# Substitutions in a minibinder against a sigma factor domain protein

The starting design is a helical minibinder of 74 residues, modelled with its first helix lying along a bacterial RNA polymerase sigma factor 70 region 4 type 2 domain-containing protein.

Target sequence: MAENAARKYDAGAAAFFVETLCQDADTLLRFAYALTLSDDWATDLVYKTYKSILPKLPELLKKDGTFIRQLLLRRLWELHHEEPREGASADTALYPFLKPLDLDTRATLFLCDVVGLSIEEALEITPMDHNDLRRHLAAGRARLLDFRFE

Starting binder: MSPKERYKKKKKKVQKHIIDLFLELVLEFDGDPTDDDIEYYEDIAKDLKKKVDNDEPISLKEAWKKVKEYLAKK

This is the structural model for those sequences.
């Protein structure tokens, strides 16, 4: 198969998208929901996250899966902040303990306790003061414990 | 709608978005598709979306194989 220098993507990049990159879609959807509390906004963010990565596919072929997942989570966080949209609070009952938590607490709890990231890894995705991130994590964990015993 | 049905609906929407991105990738890979080429790629995407709607498993790997075979015959 002859490669065309005018092609934006090559066969390796296309195969990578198909076979590897989309594996994280469920984790991204769950993170997007934790941020937005909205089904429609969450699915739109996942779409935009993947769309923003397409031009970078050739660079990503050499990266391991942990790097890829954390890059996608970071991009999703960034895109969430670029959209001035209020999440639909009418999306109820799916994760009721998340609703009273502020955005940073929901994000920190998800990254550390669902994805399993260290504090340092979570700070690379959701940049904030180290003490603030630790405070958000503690708040999220306290709410989770209260929910379990109610 | 039950939580299971709600989650399933969200996953289908994400799957359709991924199929749309797959189509975009194919068009860029072709580089200079004719109207007939575009129709063929769109038919592949349409068939994948129909499977999503029918709760049938999809394979982007199989769809990509069809695209490569099509391009090899041009």
């Amino acid at each position: 198969m002859a490669e065309n220098a005018a092609r934006k993507y090559d066969a390796g990049a296309a195969a990578f998208f198909v076979e590897t990159l989309c594996q994280d879609a469920d984790t991204l959807l769950r993170f997007a929901y934790a941020l937005t509390l909205s089904d429609d906004w969450a699915t739109d963010l996942v779409y935009k996250t993947y769309k923003s990565i397409l031009p970078k596919l050739p660079e990503l072929l050499k990266k391991d899966g942990t790097f890829i997942r954390q890059l996608l989570l970071r991009r999703l966080w960034e895109l969430h902040h670029e959209e001035p949209r209020e999440g639909a609070s009418a999306d109820t009952a799916l994760y009721p303990f998340l609703k009273p938590l502020d955005l940073d607490t929901r994000a920190t709890l998800f990254l550390c306790d669902v994805v399993g990231l260290s504090i340092e890894e979570a700070l690379e995705i959701t940049p904030m003061d180290h003490n603030d991130l630790r405070r958000h994590l503690a708040a999220g964990r306290a709410r989770l414990l209260d929910f379990r015993f109610e | 709608m039950s939580p299971k049905e709600r989650y399933k609906k969200k996953k289908k929407k994400v799957q359709k978005h991924i199929i749309d991105l797959f189509l975009e990738l194919v068009l860029e890979f072709d580089g200079d598709p004719t109207d007939d080429d575009i129709e063929y790629y769109e038919d592949i995407a349409k068939d994948l979306k129909k499977k999503v709607d029918n709760d049938e498993p999809i394979s982007l790997k199989e769809a990509w194989k069809k695209v490569k075979e099509y391009l090899a015959k041009k």

Early in that helix, the binder's R6, K10 and K13 face acidic target residues. In the middle, its V14, I18, L21 and L25 meet a largely hydrophobic surface, and farther along, its E28 and F29 reach a target loop. From helix 3, L60 rests on target V18, and W64 on target A11 and A14.

All structures and changes in binding here are predictions, not measurements. Each variant is built on and compared with the baseline, the best design so far.

1. R6W and K13L replace two basic residues: R6 forms salt bridges with target D39 and D91, and K13 with target D40. This variant is predicted to bind less tightly than the baseline. It cannot be placed reliably on the target, so its contacts are unknown. Losing charge pairing is a plausible cause, though the two substitutions cannot be separated.

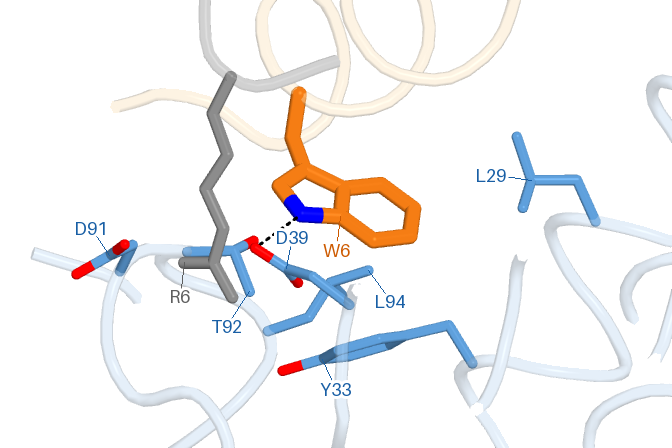
R6W near target D39 and D91, with the old side chain gray, the new one orange and target residues blue. Only one of the repeated predictions is pictured each time, with dashes for its possible hydrogen bonds; only those that persist from model to model count as bonds in the text.

2. K13H changes the lysine paired with target D40, and F29L replaces a ring lying against target R7, D10 and A11. For predicted binding, the pair is neutral, and the baseline stays. H13 only grazes target T43, while the new leucine keeps the backbone hydrogen bond to target R7 and the packing on D10 and A11. Neither old side chain looks essential, unless opposing effects cancel.

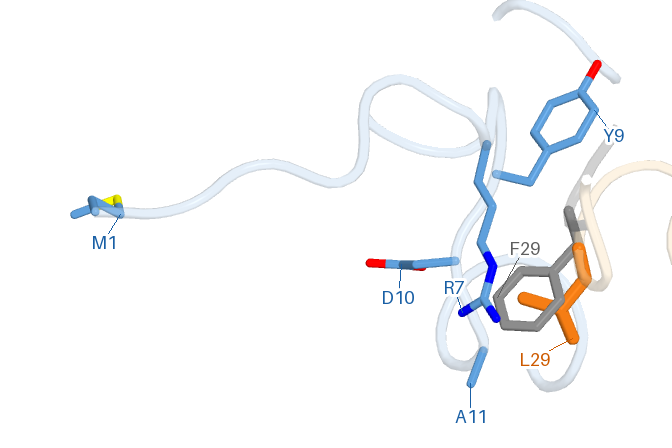
F29L beside target R7, D10 and A11.

3. E28D shortens an acid that rests on target K8 and Y9, and F29V shrinks the neighboring ring on target R7, D10 and A11. The pair seems favorable to modelled binding, and both are carried forward. D28 hydrogen-bonds to the backbone of target Y9, V29 touches target D10, and the binder's R6 loses its bridge to target D91. The shorter acid may suit the loop's exposed backbone, but the valine could also contribute.

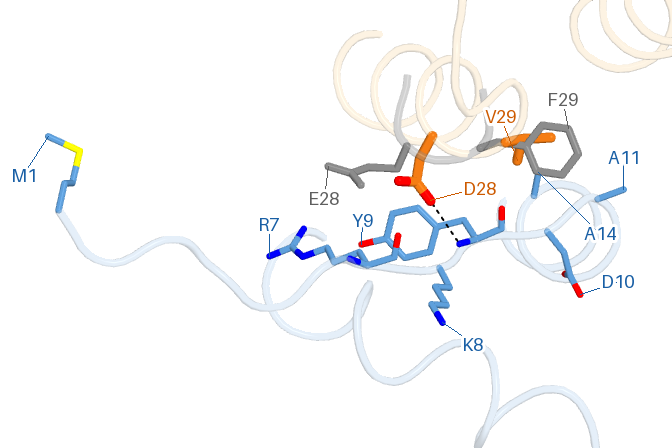
E28D and F29V with target R7, K8, Y9 and D10.

4. K11L puts a hydrophobic side chain where lysine only brushes target D26 and L29. The variant is expected to bind less tightly than the baseline. L11 packs against target L29 and the binder's Y7 gains contacts, but its K10 switches from target D39 to D40, and its K13 loses D40. The added packing may not repay this disturbance of the salt bridges.

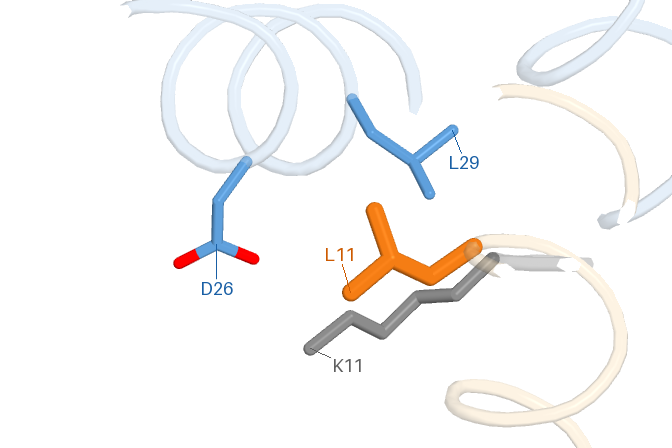
K11L next to target D26 and L29.

5. V14W enlarges a valine nestled among target L29, T43 and V46. For computed binding, the substitution is strongly detrimental. No dependable bound arrangement emerges, most likely because a space that fits valine cannot hold tryptophan's double ring.

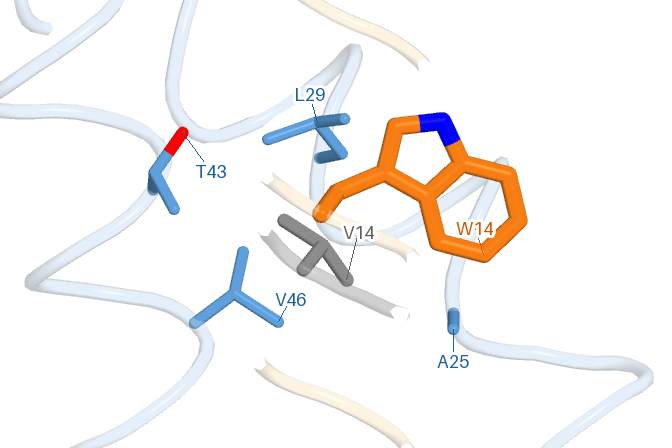
V14W among target A25, L29, T43 and V46.

6. V14L changes the same valine, on target L29, T43 and V46, while I18L reshapes a residue touching target F17 and C22. Together they appear unfavorable to predicted binding. L14 trades target T43 for A25, and L18 shifts onto target Y50. Extra bulk at position 14 may alter how the helix sits, although neither substitution is tested alone.

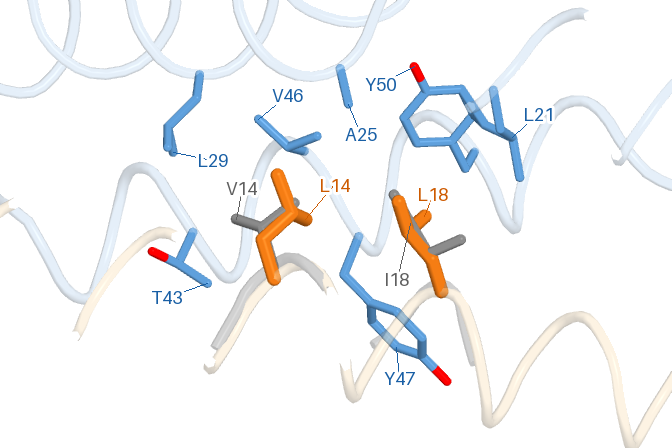
V14L and I18L with target A25, L29, V46 and Y50.

7. L21W replaces a binder leucine surrounded by target F17, Y47, Y50 and K51. This variant is predicted to bind far less tightly than the baseline. Its position on the target is uncertain, but leucine probably fills this aromatic pocket in a way the larger, rigid tryptophan cannot.

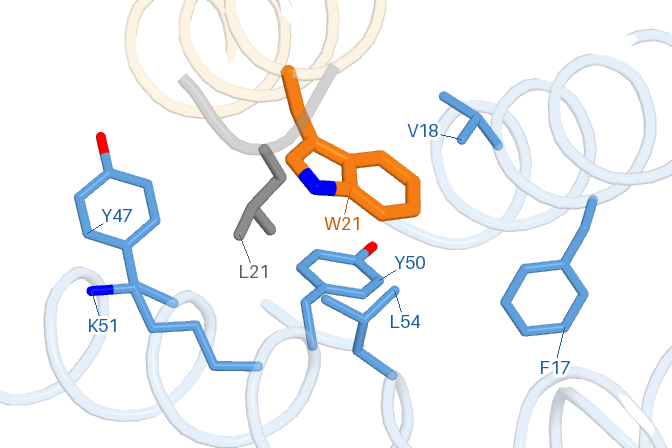
L21W amid target F17, Y47, Y50 and K51.

8. H17R replaces a histidine on target Y47, and D28E lengthens the acid bonded to the backbone of target Y9. For modelled binding, the pair is detrimental. R17 still touches target Y47 and E28 still touches target Y9, but the hydrogen bond is gone. That fits a preference for aspartate's shorter reach, without excluding a cost from the arginine.

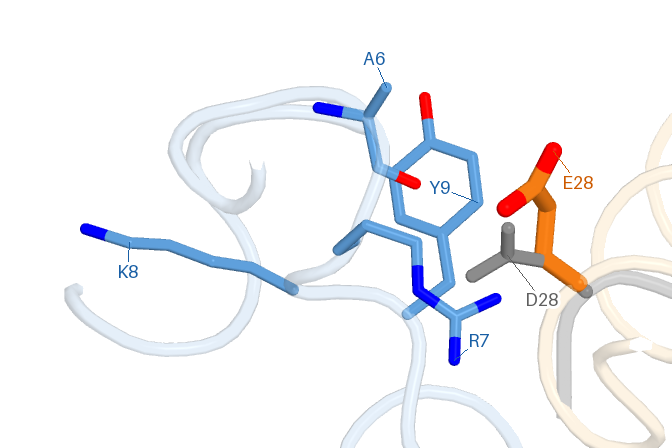
D28E beside target R7, K8 and Y9.

9. K10A trims a lysine that forms a salt bridge with target D39 and leans on T43. Placed in the baseline, it seems favorable to predicted binding and is kept. A10 makes only glancing contact with target L29 and T43, so new contacts do not explain the gain. Alanine's strong helix preference, or relief of crowding, may outweigh the lost bridge.

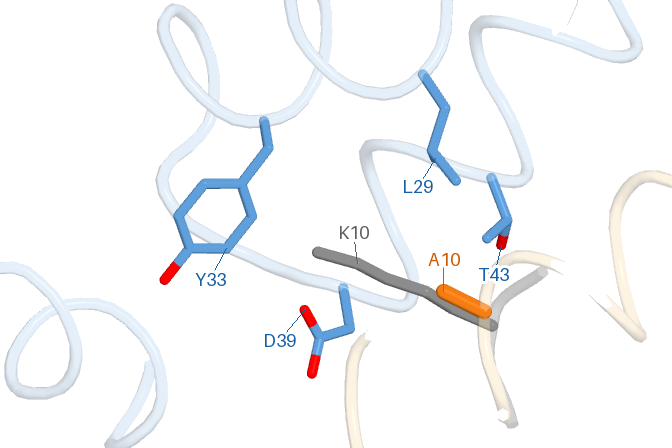
K10A with target L29, Y33, D39 and T43.

10. D30G removes an acidic side chain at the end of helix 1 that hardly reaches target R7. The variant is computed to bind more tightly and becomes the baseline. G30 has no consistent contact with the target, so any explanation is indirect. Glycine can adopt backbone angles that help end a helix, which might settle the nearby loop-binding residues.

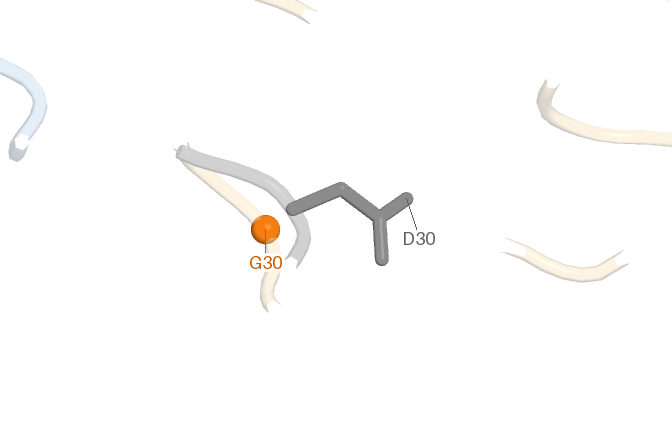
D30G, with no target residue close enough to be drawn.

11. A10Y enlarges the alanine, which now rests on target Y33, and E24D shortens the acid paired with target K51. For expected binding, the combination is detrimental. Y10 lies against target D39, D40 and T43 and hydrogen-bonds to D40, while the binder's D24 loses the salt bridge and only skims target Y9. Renewed bulk at position 10, too little reach at 24, or both could be responsible.

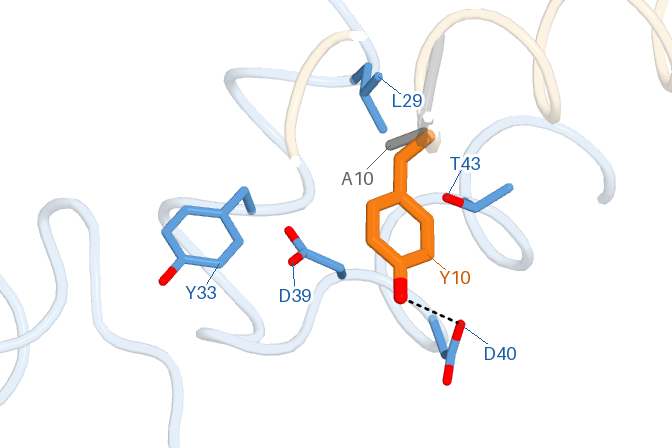
A10Y near target Y33, D39, D40 and T43.

12. I18L moves the branch point of the side chain on target F17 and C22, and V29K replaces a valine on target D10 and A11. The pair appears favorable to computed binding, and both join the baseline. L18 keeps its partners and adds target Y50, while K29 hydrogen-bonds to the backbone of target A11. The binder's E24 also gains a hydrogen bond to target Y9. Fuller packing and better loop bonding may both help, and the contrast with variant 6 suggests that the value of I18L depends on what accompanies it.

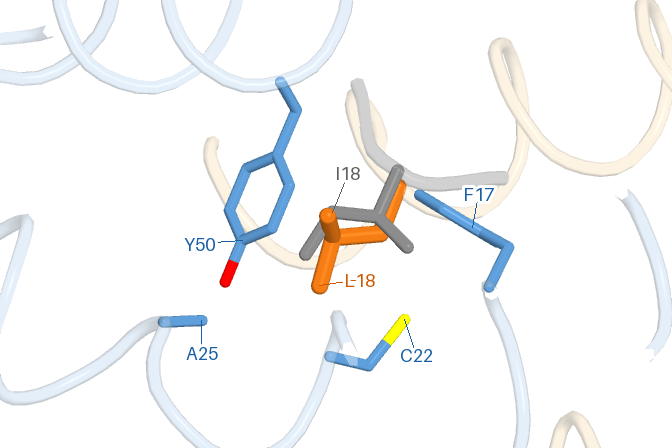
I18L with target F17, C22, A25 and Y50.

13. L18Y puts a ring where leucine meets target F17, C22 and Y50, and D28I replaces the aspartate now bonded to the backbone of target K8 and Y9. The variant is predicted to bind much less tightly than the baseline. There is no trustworthy complex to inspect. Isoleucine's side chain cannot form those hydrogen bonds and tyrosine may crowd its site, so either could matter.

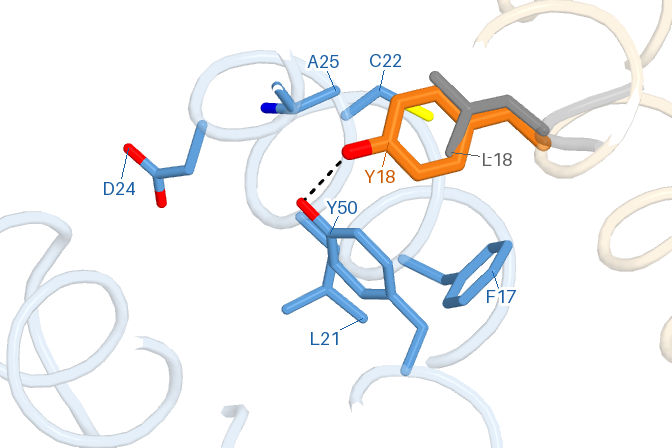
L18Y among target F17, C22, A25 and Y50.

14. K13N removes the charge facing target D40, and K29F replaces the lysine bonded to the backbone of target A11. For predicted binding, these substitutions are detrimental. N13 scarcely reaches target T43, F29 lies on target D10 and A11 without that bond, and the binder's E24 loses target Y9. Since variant 2 tolerates losing K13, position 29 may matter more here, though this pair cannot prove it.

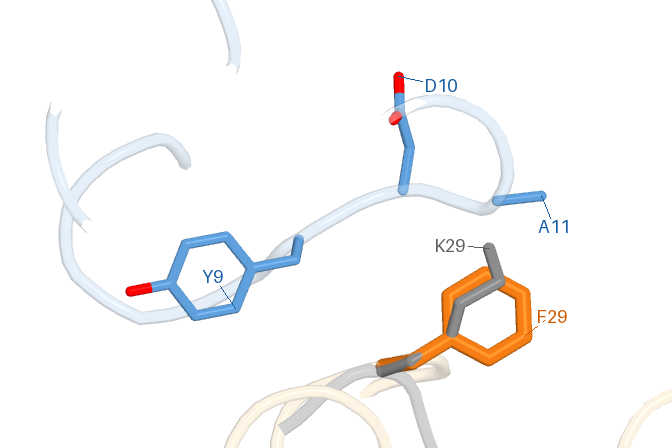
K29F beside target Y9, D10 and A11.

15. L21W is made in the current baseline, where the leucine touches target F17, Y47, Y50, K51 and L54. It seems unfavorable to modelled binding. This time W21 can be placed and keeps all those neighbors, but the binder's E24 loses its salt bridge with target K51. Making room for the ring may come at that pairing's expense.

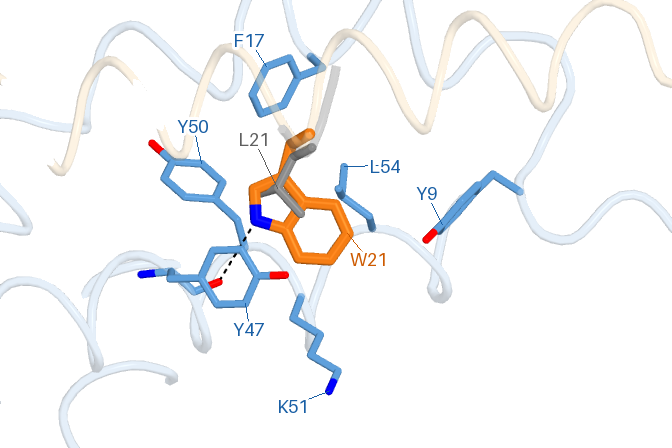
L21W with target F17, Y47, Y50, K51 and L54.

16. L18Y, now alone, replaces the leucine on target F17, C22 and Y50. The variant is expected to bind far less tightly than the baseline. Y18 adds contact with target A25 and a hydrogen bond to Y50, yet the binder's L21 loses its packing against target Y50. A bulky ring with a polar tip probably disrupts the hydrophobic fit by more than its new contacts repay.

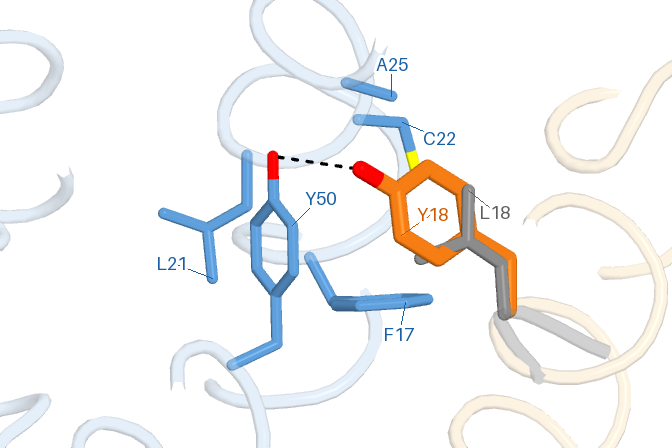
L18Y next to target F17, C22, A25 and Y50.

17. L18I and L60I swap two leucines for their isomer, the first on target F17, C22 and Y50, the second on target V18. For computed binding, the pair is strongly detrimental. I18 exchanges target F17 for target L21, I60 adds packing and a backbone hydrogen bond to target E19, and the binder's E24 loses target Y9. Branching close to the backbone may shift both helices, though these contacts do not clearly explain so large a drop.

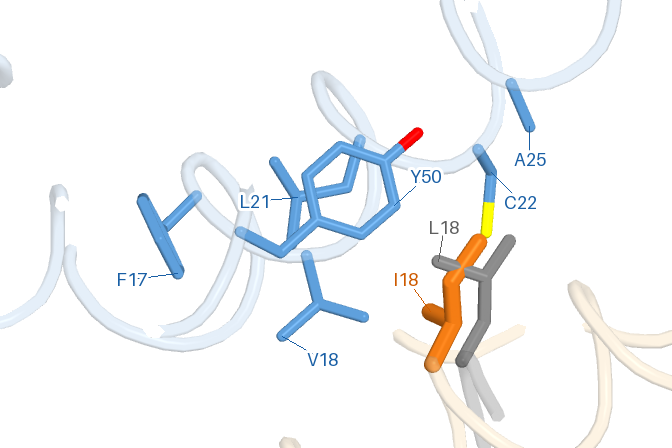
L18I with target F17, L21, C22 and Y50.

The best design overall is variant 12, which differs from the start by K10A, I18L, E28D, F29K and D30G. It is predicted to bind far better than the starting design, and its interface is modelled with confidence.

Final binder: MSPKERYKKAKKKVQKHLIDLFLELVLDKGGDPTDDDIEYYEDIAKDLKKKVDNDEPISLKEAWKKVKEYLAKK

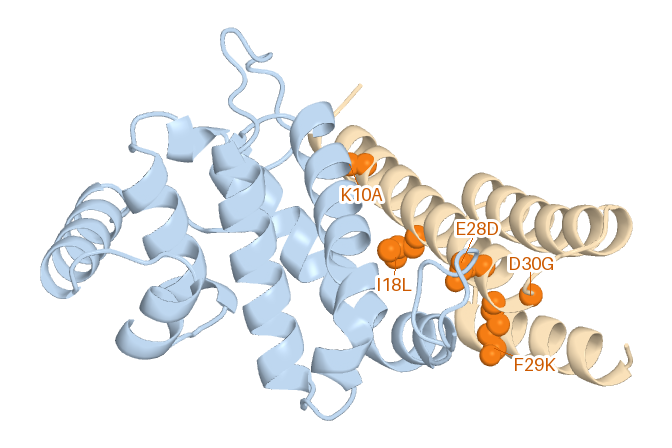
The final complex, with the target pale blue, the binder pale orange and side chains that differ from the start as orange spheres.

The predictions favor an interface carried by modestly sized aliphatic side chains along helix 1: valine at 14 against target L29, T43 and V46, and leucines at 18 and 21 around target F17 and Y50. The binder's L25, L60 and W64 extend this hydrophobic surface, though none is tested alone. Alanine at 10 and glycine at 30 each improve predicted binding while touching little or nothing.

At the target's loop, the favored design offers polar side chains that reach the backbone, aspartate at 28 and lysine at 29, with glutamate at 24 spanning target Y9 and K51. The evidence for these comes from paired substitutions, as does the caution against removing both positive charges at 6 and 13. The clearest thing to avoid is a large aromatic residue in the middle of the helix: tryptophan at 14 or 21, or tyrosine at 18.